# Editing an antibody Fv against an SH3b domain-containing protein

The target is an SH3b domain-containing protein, or one domain of it (residues unprefixed): MTPQQPFGTVVSSIGVNLRRYPSTDSVILGTLNKDAQVGLKSKVHAQDIDGNSIWYLLRDQAAWVAARHVDNTGQVPLSKDADGAG

The starting Fv (chains H: and L:, each numbered sequentially): VH: QVQLVQSGAEVKKPGASVKVSCKGSGYTFSKGASHWVRQAPGQRLEWIGEILPHVDLTKYNQKFKGRVTLTVDISASTAYMELSSLRSEDTAVYYCARHGPSNYFGPSIWGQGTLVTVSS VL: DVVMTQSPLSLPVTPGEPASISCRSSQSLVNNNILLGLNWYLQKPGQSPQLLIYGVSNRFSGVPDRFSGSGSGTDFTLKISRVEAEDVGVYYCMQETFYPYTFGQGTKVEIK

Co-folded model of the target and the binder:
Amino acid sequence: MTPQQPFGTVVSSIGVNLRRYPSTDSVILGTLNKDAQVGLKSKVHAQDIDGNSIWYLLRDQAAWVAARHVDNTGQVPLSKDADGAG
Amino acid sequence: QVQLVQSGAEVKKPGASVKVSCKGSGYTFSKGASHWVRQAPGQRLEWIGEILPHVDLTKYNQKFKGRVTLTVDISASTAYMELSSLRSEDTAVYYCARHGPSNYFGPSIWGQGTLVTVSS
Amino acid sequence: DVVMTQSPLSLPVTPGEPASISCRSSQSLVNNNILLGLNWYLQKPGQSPQLLIYGVSNRFSGVPDRFSGSGSGTDFTLKISRVEAEDVGVYYCMQETFYPYTFGQGTKVEIK
Repeated sequence: MTPQQPFGTVVSSIGVNLRRYPSTDSVILGTLNKDAQVGLKSKVHAQDIDGNSIWYLLRDQAAWVAARHVDNTGQVPLSKDADGAG
Repeated sequence: QVQLVQSGAEVKKPGASVKVSCKGSGYTFSKGASHWVRQAPGQRLEWIGEILPHVDLTKYNQKFKGRVTLTVDISASTAYMELSSLRSEDTAVYYCARHGPSNYFGPSIWGQGTLVTVSS
Repeated sequence: DVVMTQSPLSLPVTPGEPASISCRSSQSLVNNNILLGLNWYLQKPGQSPQLLIYGVSNRFSGVPDRFSGSGSGTDFTLKISRVEAEDVGVYYCMQETFYPYTFGQGTKVEIK
């Protein structure tokens, strides 16, 4: 079995908004329905959403989702670590 | 009035580094991404990267991996781009750009550009 | 990287006539309900780029209504209903749906 890149599954019954930046005052780019799956590239600490300040950058899109609404399948690196030392 | 004012033109030799500054006014600097874009003579615009200072997030175009560093001094409302190990093909006008305060679509506020010339 | 391909690359026009510029992306920009990752810029001679259209079809503040954008998927179009002398310059499409952000080659619009 080869290592898998992490993905997230939307667990919110009403879905989740995709944001341009990791903040709810950022524009909504679209939505994902419950049970939708997306690849996860990295995470940051940003706006707290109901006790969870983690936001995920999608693997193949310039969009963010609050981790509060997403179950992930593996370790998601911090964005600064995912892009190397920078 | 929202403005971005960049540092002046630079002439550099191959192998050197350059640091271009971009000072903003007229809006909350910490809330939006600062983008850097360059344009070599006669070439298309090329995205270098973005930095979102309030979450310490930086994304780079892989083309510049290892050579570019983006930083922001929030208190001075100034973004910086440092490009190292300069080559002649790095000769270009370098722009900083930001989204407007109420619009997170497309960078709409652009600096005047900084010509960096790399020649032996 | 998503390649943005513009057509035509050179567009001589007569003032008062319409103009149309095509931009094609190497992959769909409508992905996971993200519809707003395509912008249009005008770079007038000697100036910085200025935003004309964001999110495919939204005119930026202060942009005349003779400019309009449309498209979806991989095919996008900028239209100028009646070209004016002040519209000369190089037009670029830009995608911000996928990292890295990429621009088209540019379309130089000039008066015949």

All structures and outcomes here are computed predictions, not measurements.

## Mutant 1

Do H:His99 to Tyr, H:Tyr104 to Glu and L:Thr97 to Ser improve complementarity with the target?

Yes, predicted binding improves, and this mutant becomes the parent. H:Tyr104 simply rests against Ser26 and Val27, whereas Glu hydrogen-bonds to Ser26 and the Val27 backbone, makes a backbone hydrogen bond with Arg20 and touches Tyr21. H:Tyr99 still meets Tyr21 but lacks histidine's hydrogen bond, and L:Ser97 keeps the backbone pairing with Ala62. The glutamate's polar network plausibly drives the gain, though no edit is tested alone.

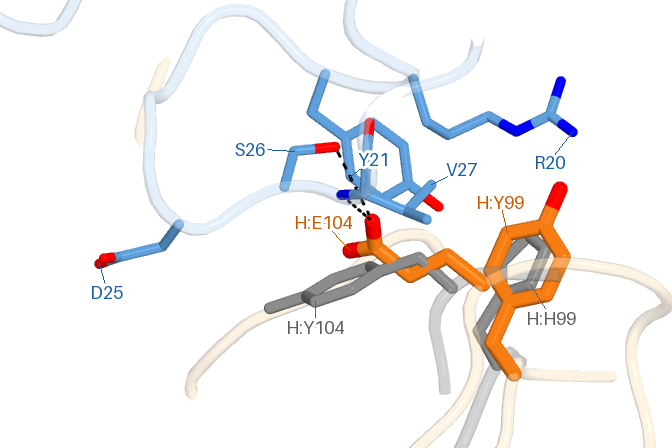
H:Tyr104 to Glu and H:His99 to Tyr near Arg20, Tyr21, Ser26 and Val27, with old side chains gray, new ones orange and target residues blue. Each close-up shows one of several predicted models, with close polar atoms joined by dashes; the text counts only contacts that most of the models share.

## Mutant 2

What is the verdict on H:Lys59 to Trp, L:Leu35 to Trp, L:Glu96 to Gln and L:Tyr101 to Ser?

Strongly detrimental in the prediction, so the parent stays. The salt bridges from H:Lys59 to Asp83 and L:Glu96 to Arg20 vanish, L:Ser101 makes no lasting contact, and the pose shifts. H:Trp59 finds Leu57 and Trp64, and L:Trp35 lies against Leu29, but this packing apparently cannot replace the paired charges.

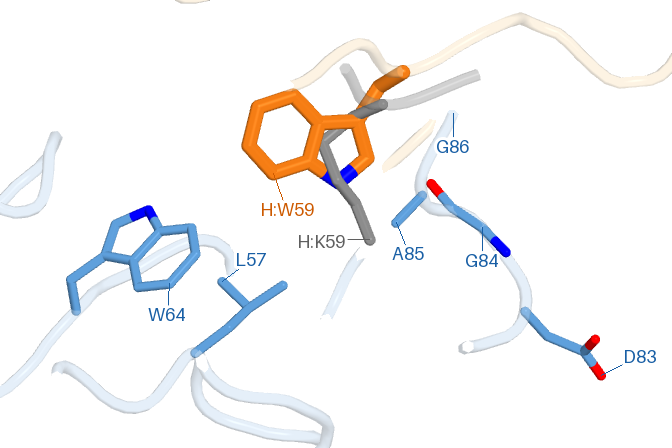
H:Lys59 to Trp near Leu57, Trp64 and Asp83.

## Mutant 3

How do H:Leu52 to Ile, H:His54 to Phe, H:Val55 to Ile and L:Tyr99 to Phe change affinity?

They are predicted to raise it, and this mutant becomes the parent. Where H:His54 has no stable contact, Phe covers Tyr21, Pro22 and Ser23. H:Ile55 reaches Pro22 as well as Ala46, H:Ile52 stays on Tyr21, and L:Phe99 keeps Ala62 but leaves Leu57. Fuller nonpolar cover around Pro22 may explain the joint gain.

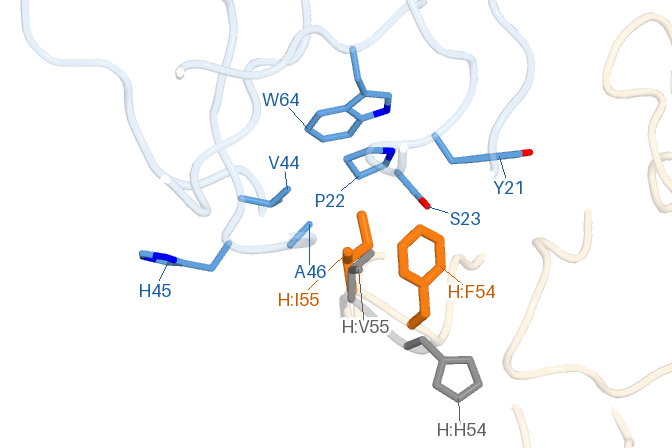
H:Val55 to Ile and H:His54 to Phe near Tyr21, Pro22, Ser23 and Ala46.

## Mutant 4

Are H:Ala33 to Arg, H:Phe54 to Tyr, H:Tyr99 to Leu and L:Phe98 to Tyr likely to hurt the interaction?

Yes, a large loss is predicted, and the edits are dropped. H:Arg33 brings a positive charge close to Arg20, suggesting repulsion. H:Tyr54 only grazes Ser23, and H:Leu99 keeps Tyr21 but loses Arg20. L:Tyr98 adds contact with Gln61, evidently too little to compensate.

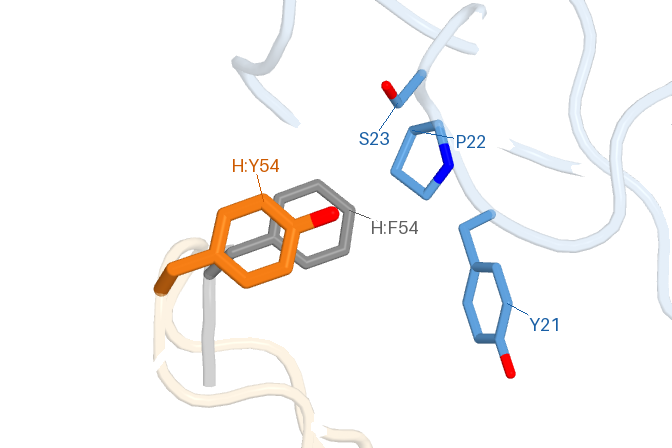
H:Phe54 to Tyr near Tyr21, Pro22 and Ser23.

## Mutant 5

Are H:Ile55 to Trp, H:Leu57 to Tyr and H:Glu104 to Asp expected to increase affinity?

No; a decrease is expected, and the parent stands. H:Asp104 still bonds to the Val27 backbone but loses Ser26 and Tyr21, perhaps because it is a carbon shorter. H:Trp55 retains Pro22 and Ala46, while H:Tyr57 trades Ser79 for the target's Leu57. Their bulk may contribute to the altered pose.

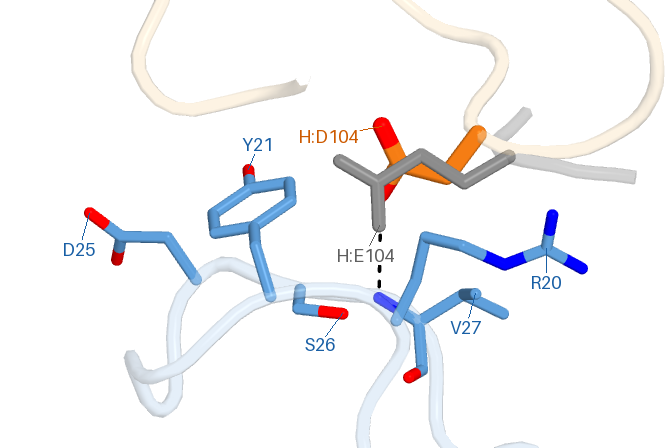
H:Glu104 to Asp near Arg20, Tyr21, Ser26 and Val27.

## Mutant 6

Does the mutant with H:Phe54 to Ile, H:Leu57 to Trp and L:Phe98 to Asn outperform the parent?

No, its modelled binding is far worse, and it is set aside. H:Ile54 leaves the Tyr21 to Ser23 stretch, and the binder moves. New hydrogen bonds from H:Trp57 to Asp83 and L:Asn98 to the Asp60 backbone seem unable to repay the lost packing.

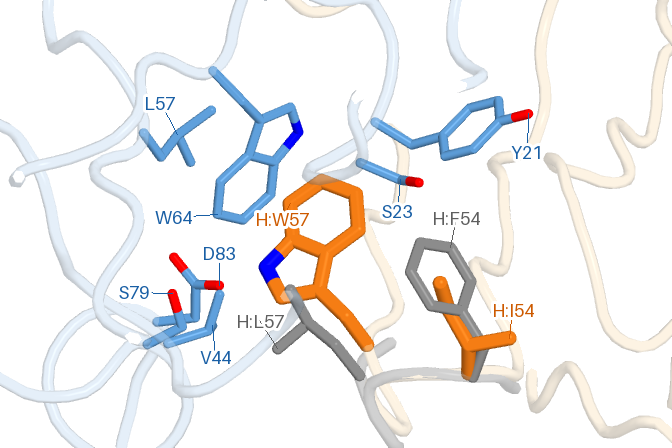
H:Leu57 to Trp and H:Phe54 to Ile near Tyr21, Ser23, Trp64 and Asp83.

## Mutant 7

Do H:Tyr99 to His, L:Leu36 to Ser and L:Glu96 to Asn improve the fit?

No, predicted binding worsens sharply, so the parent remains. L:Leu36 nestles against Leu29, Gln61 and Ala62, all lost with the small, polar Ser. Neutral L:Asn96 hydrogen-bonds to Arg20 but cannot form the salt bridge, and H:His99 loses Tyr21. Each loss could contribute.

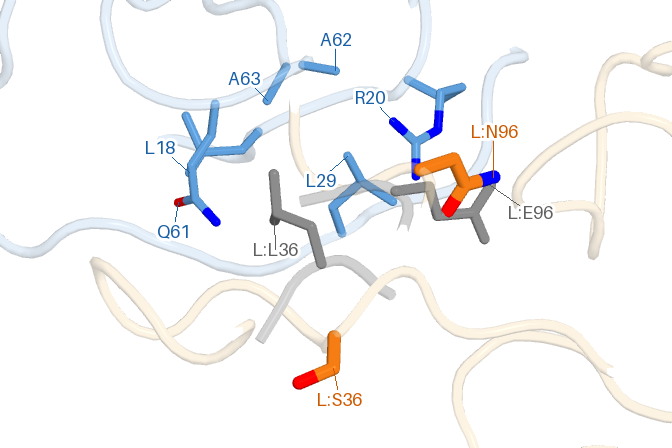
L:Leu36 to Ser and L:Glu96 to Asn near Arg20, Leu29, Gln61 and Ala62.

## Mutant 8

What is the verdict on H:Glu104 to Ile, H:Phe105 to Met and L:Glu96 to Tyr?

Highly detrimental, as computed; none is kept. H:Ile104 retains only Val27 packing, and L:Tyr96 stays against Arg20 without the salt bridge. Since H:Met105 preserves the Val27 and Leu29 contacts, removing the carboxylates around Arg20 is the likelier cause.

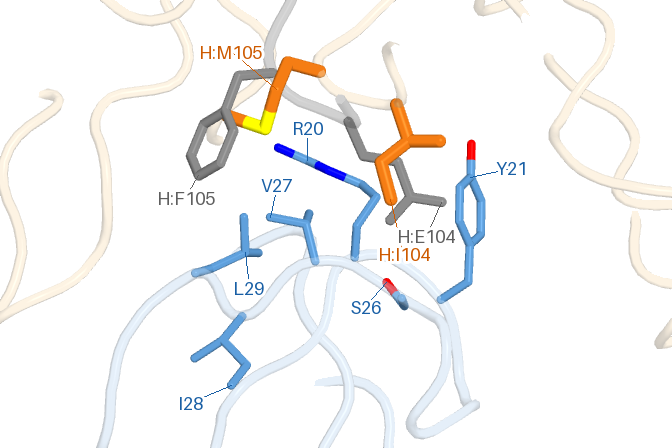
H:Glu104 to Ile and H:Phe105 to Met near Arg20, Ser26, Val27 and Leu29.

## Mutant 9

How do H:Phe105 to Gly, L:Val30 to Gly and L:Ile34 to Phe change affinity?

They are predicted to lower it greatly, and the parent stays. H:Gly105 gives up Val27 and Leu29, L:Phe34 leaves Leu18, Gly30 and Thr31 for Gln61, and the pose changes. Neither L:Val30 nor its replacement holds the target, though the glycines may loosen their loops.

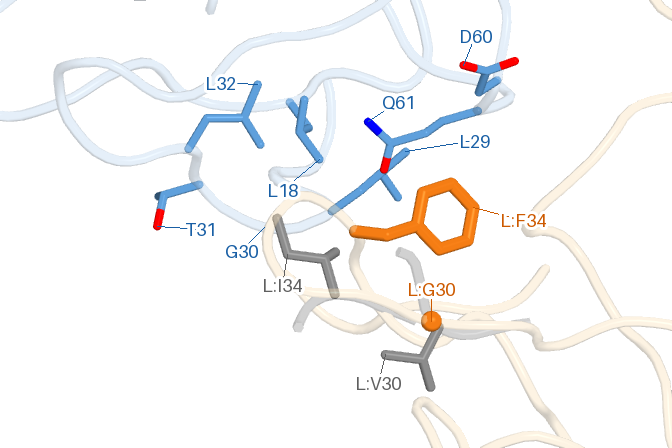
L:Ile34 to Phe and L:Val30 to Gly near Leu18, Gly30, Thr31 and Gln61.

## Mutant 10

Are H:Leu57 to Ile, L:Asn32 to Ile and L:Phe99 to Asp likely to harm binding?

Yes, severe harm is predicted, so they are discarded. H:Ile57 keeps Trp64 and exchanges Ser79 for Pro22 and Val44, while L:Ile32 still meets Leu32. L:Asp99 merely brushes Lys41 and Ala62; a charge may be a poor substitute for the ring that covers Ala62.

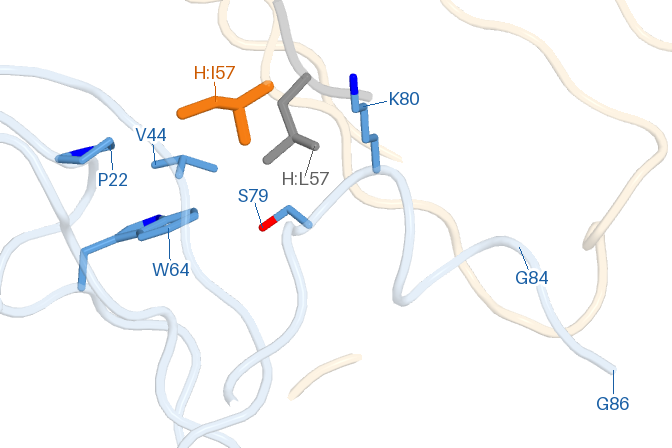
H:Leu57 to Ile near Pro22, Val44, Trp64 and Ser79.

## Mutant 11

Should H:Thr58 to Leu, L:Ile34 to Tyr, L:Leu36 to Ala and L:Glu96 to Tyr increase affinity?

No; a large decrease is expected, and the parent is retained. L:Ala36 loses leucine's hold on Leu29, Gln61 and Ala62, and L:Tyr96 forfeits the Arg20 salt bridge. These losses probably outweigh L:Tyr34's new hydrogen bond to Gln61. H:Leu58 remains peripheral.

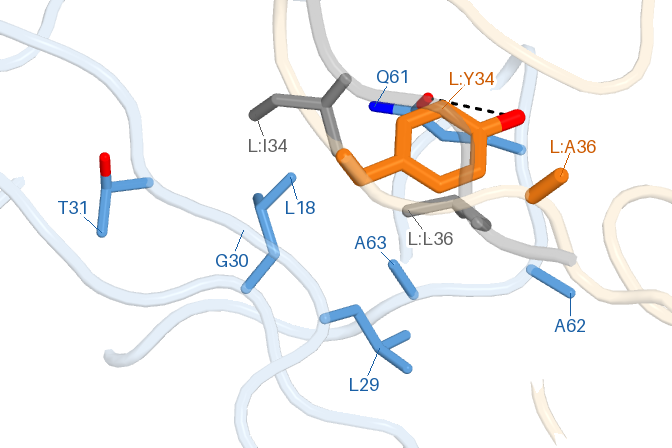
L:Ile34 to Tyr and L:Leu36 to Ala near Leu18, Leu29, Gln61 and Ala62.

## Mutant 12

Does the mutant with H:His35 to Met, H:Ile52 to Trp, H:Ile55 to Leu and H:Leu57 to Asn outperform the parent?

No, it is predicted to fall far short and is dropped. In the parent, H:His35 and H:Ile52 engage Tyr21, H:Ile55 meets Pro22 and Ala46, and H:Leu57 meets Trp64 and Ser79. The mutant cannot be placed reliably on the target, so its contacts offer no explanation.

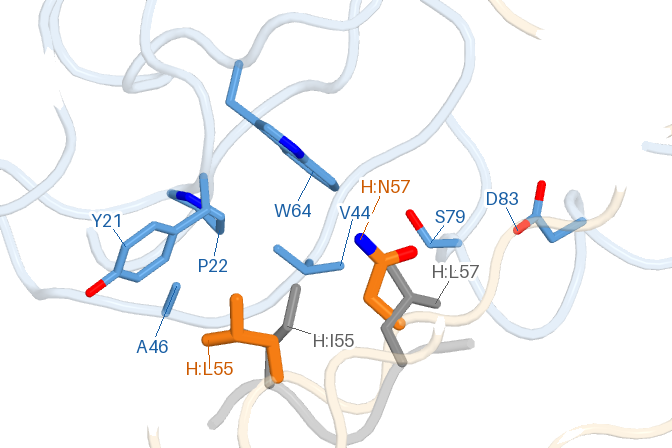
H:Ile55 to Leu and H:Leu57 to Asn near Pro22, Ala46, Trp64 and Ser79.

## Mutant 13

Do H:Lys59 to Leu, H:Tyr99 to Ile, L:Ser97 to Arg and L:Phe98 to Leu improve complementarity?

No, modelled binding worsens, and the parent stands. L:Arg97 keeps the backbone pairing with Ala62, and L:Leu98 stays on Asp60. The cost more likely lies in the heavy chain: H:Leu59 loses the Asp83 salt bridge, H:Ile99 loses Tyr21, and H:Glu104 slips from Arg20 and Tyr21.

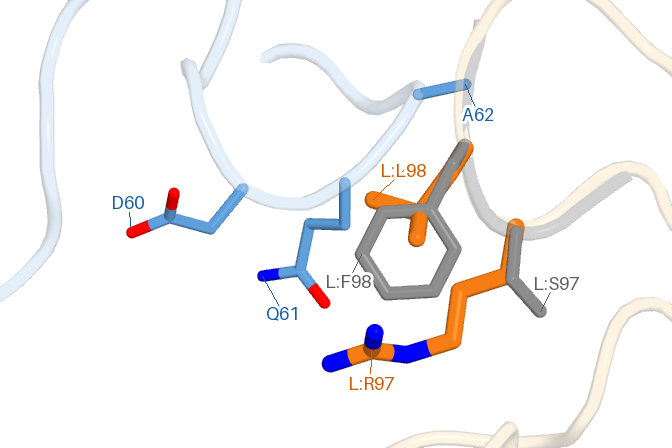
L:Ser97 to Arg and L:Phe98 to Leu near Asp60, Gln61 and Ala62.

## Mutant 14

What is the verdict on H:Glu104 to Asp, L:Phe98 to Met and L:Phe99 to Glu?

Detrimental in the prediction, so none carries forward. H:Asp104 again misses Ser26 and Tyr21, consistent with a need for glutamate's reach. However, L:Met98 and L:Glu99 also loosen the packing at Asp60 and Ala62, so the cause is not isolated.

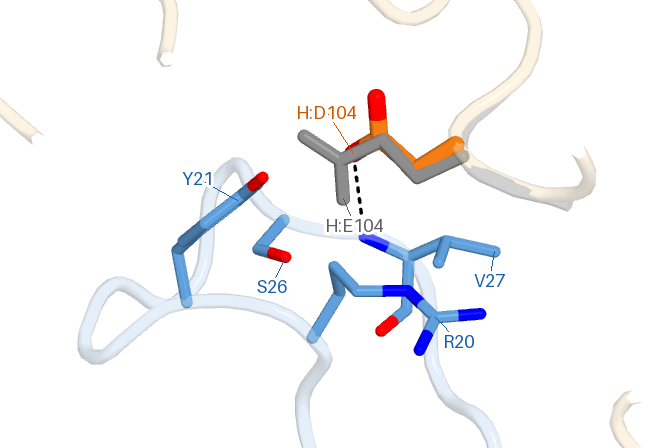
H:Glu104 to Asp beside Arg20, Tyr21, Ser26 and Val27.

## Mutant 15

How do H:Phe54 to Arg, H:Asp56 to Tyr, H:Phe105 to Asp and L:Asn31 to Thr change affinity?

Predicted affinity is about unchanged, and the parent stays. H:Arg54 abandons Tyr21 to Ser23, L:Thr31 loses hydrogen bonds with Asp60 and Gln61, and H:His35 and H:Glu50 stop bonding to Tyr21. H:Tyr56, like Asp before it, has no stable contact. H:Asp105 keeps Val27 and Leu29 while adding a salt bridge to Arg20, which may offset the losses.

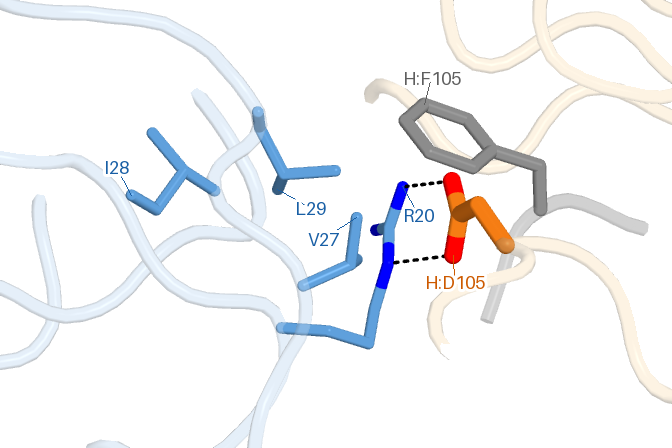
H:Phe105 to Asp near Arg20, Val27 and Leu29.

## Mutant 16

Are H:Ala33 to Gly, H:Tyr99 to Phe and L:Asn32 to Glu likely to hurt the interaction?

Yes, a steep loss is predicted, and the parent remains. H:Gly33 lacks the methyl that touches Tyr21, L:Glu32 leaves Leu32, and the binder repositions. H:Phe99 still meets Arg20 and Tyr21. These modest local changes do not fully explain so large a drop.

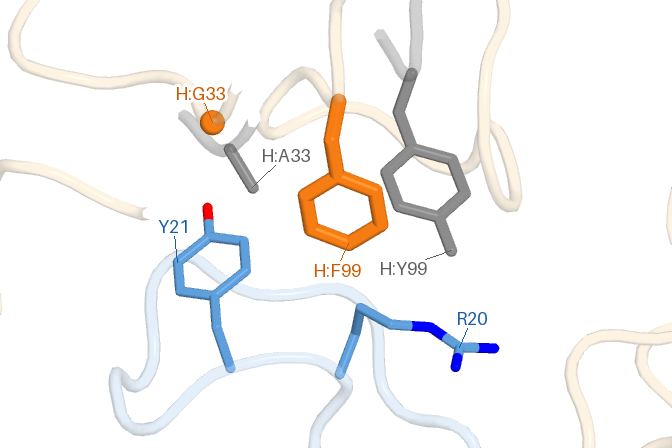
H:Tyr99 to Phe and H:Ala33 to Gly near Arg20 and Tyr21.

## What this target wants

The best design is mutant 3, which includes mutant 1's edits and is predicted to bind far better than the start, with a confidently modelled interface: VH: QVQLVQSGAEVKKPGASVKVSCKGSGYTFSKGASHWVRQAPGQRLEWIGEIIPFIDLTKYNQKFKGRVTLTVDISASTAYMELSSLRSEDTAVYYCARYGPSNEFGPSIWGQGTLVTVSS VL: DVVMTQSPLSLPVTPGEPASISCRSSQSLVNNNILLGLNWYLQKPGQSPQLLIYGVSNRFSGVPDRFSGSGSGTDFTLKISRVEAEDVGVYYCMQESFFPYTFGQGTKVEIK

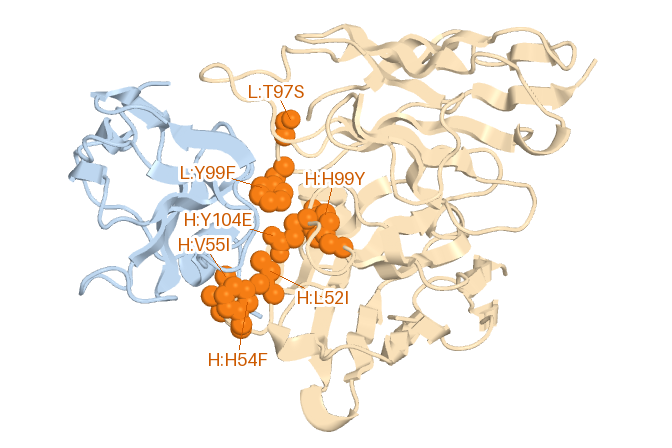
The final complex, with the target pale blue, the binder pale orange and side chains that differ from the start as orange spheres.

The predictions favor acidic side chains around Arg20: L:Glu96 for the salt bridge, and H:Glu104 for its reach to Ser26 and the Val27 backbone. Around Tyr21 and Pro22 they favor packing from small H:Ala33, aliphatic H:Ile52 and H:Ile55, and aromatic H:Phe54 and H:Tyr99. H:His35 and H:Glu50 add hydrogen bonds to Tyr21, although mutant 15 suggests that losses here can be offset.

Elsewhere they favor aliphatic L:Ile34 on Leu18, L:Leu36 on Leu29 and H:Leu57 on Trp64, the rings of L:Phe98 and L:Phe99 on Asp60 and Ala62, and positive H:Lys59 opposite Asp83. H:Phe105 covers Val27 and Leu29, where Asp may also serve.

They disfavor removing acids or adding positive charge near Arg20, cutting packing residues down to Gly, Ala or Ser, and replacing L:Phe99 with an acid. Because every mutant combines edits, each single-position preference remains an inference.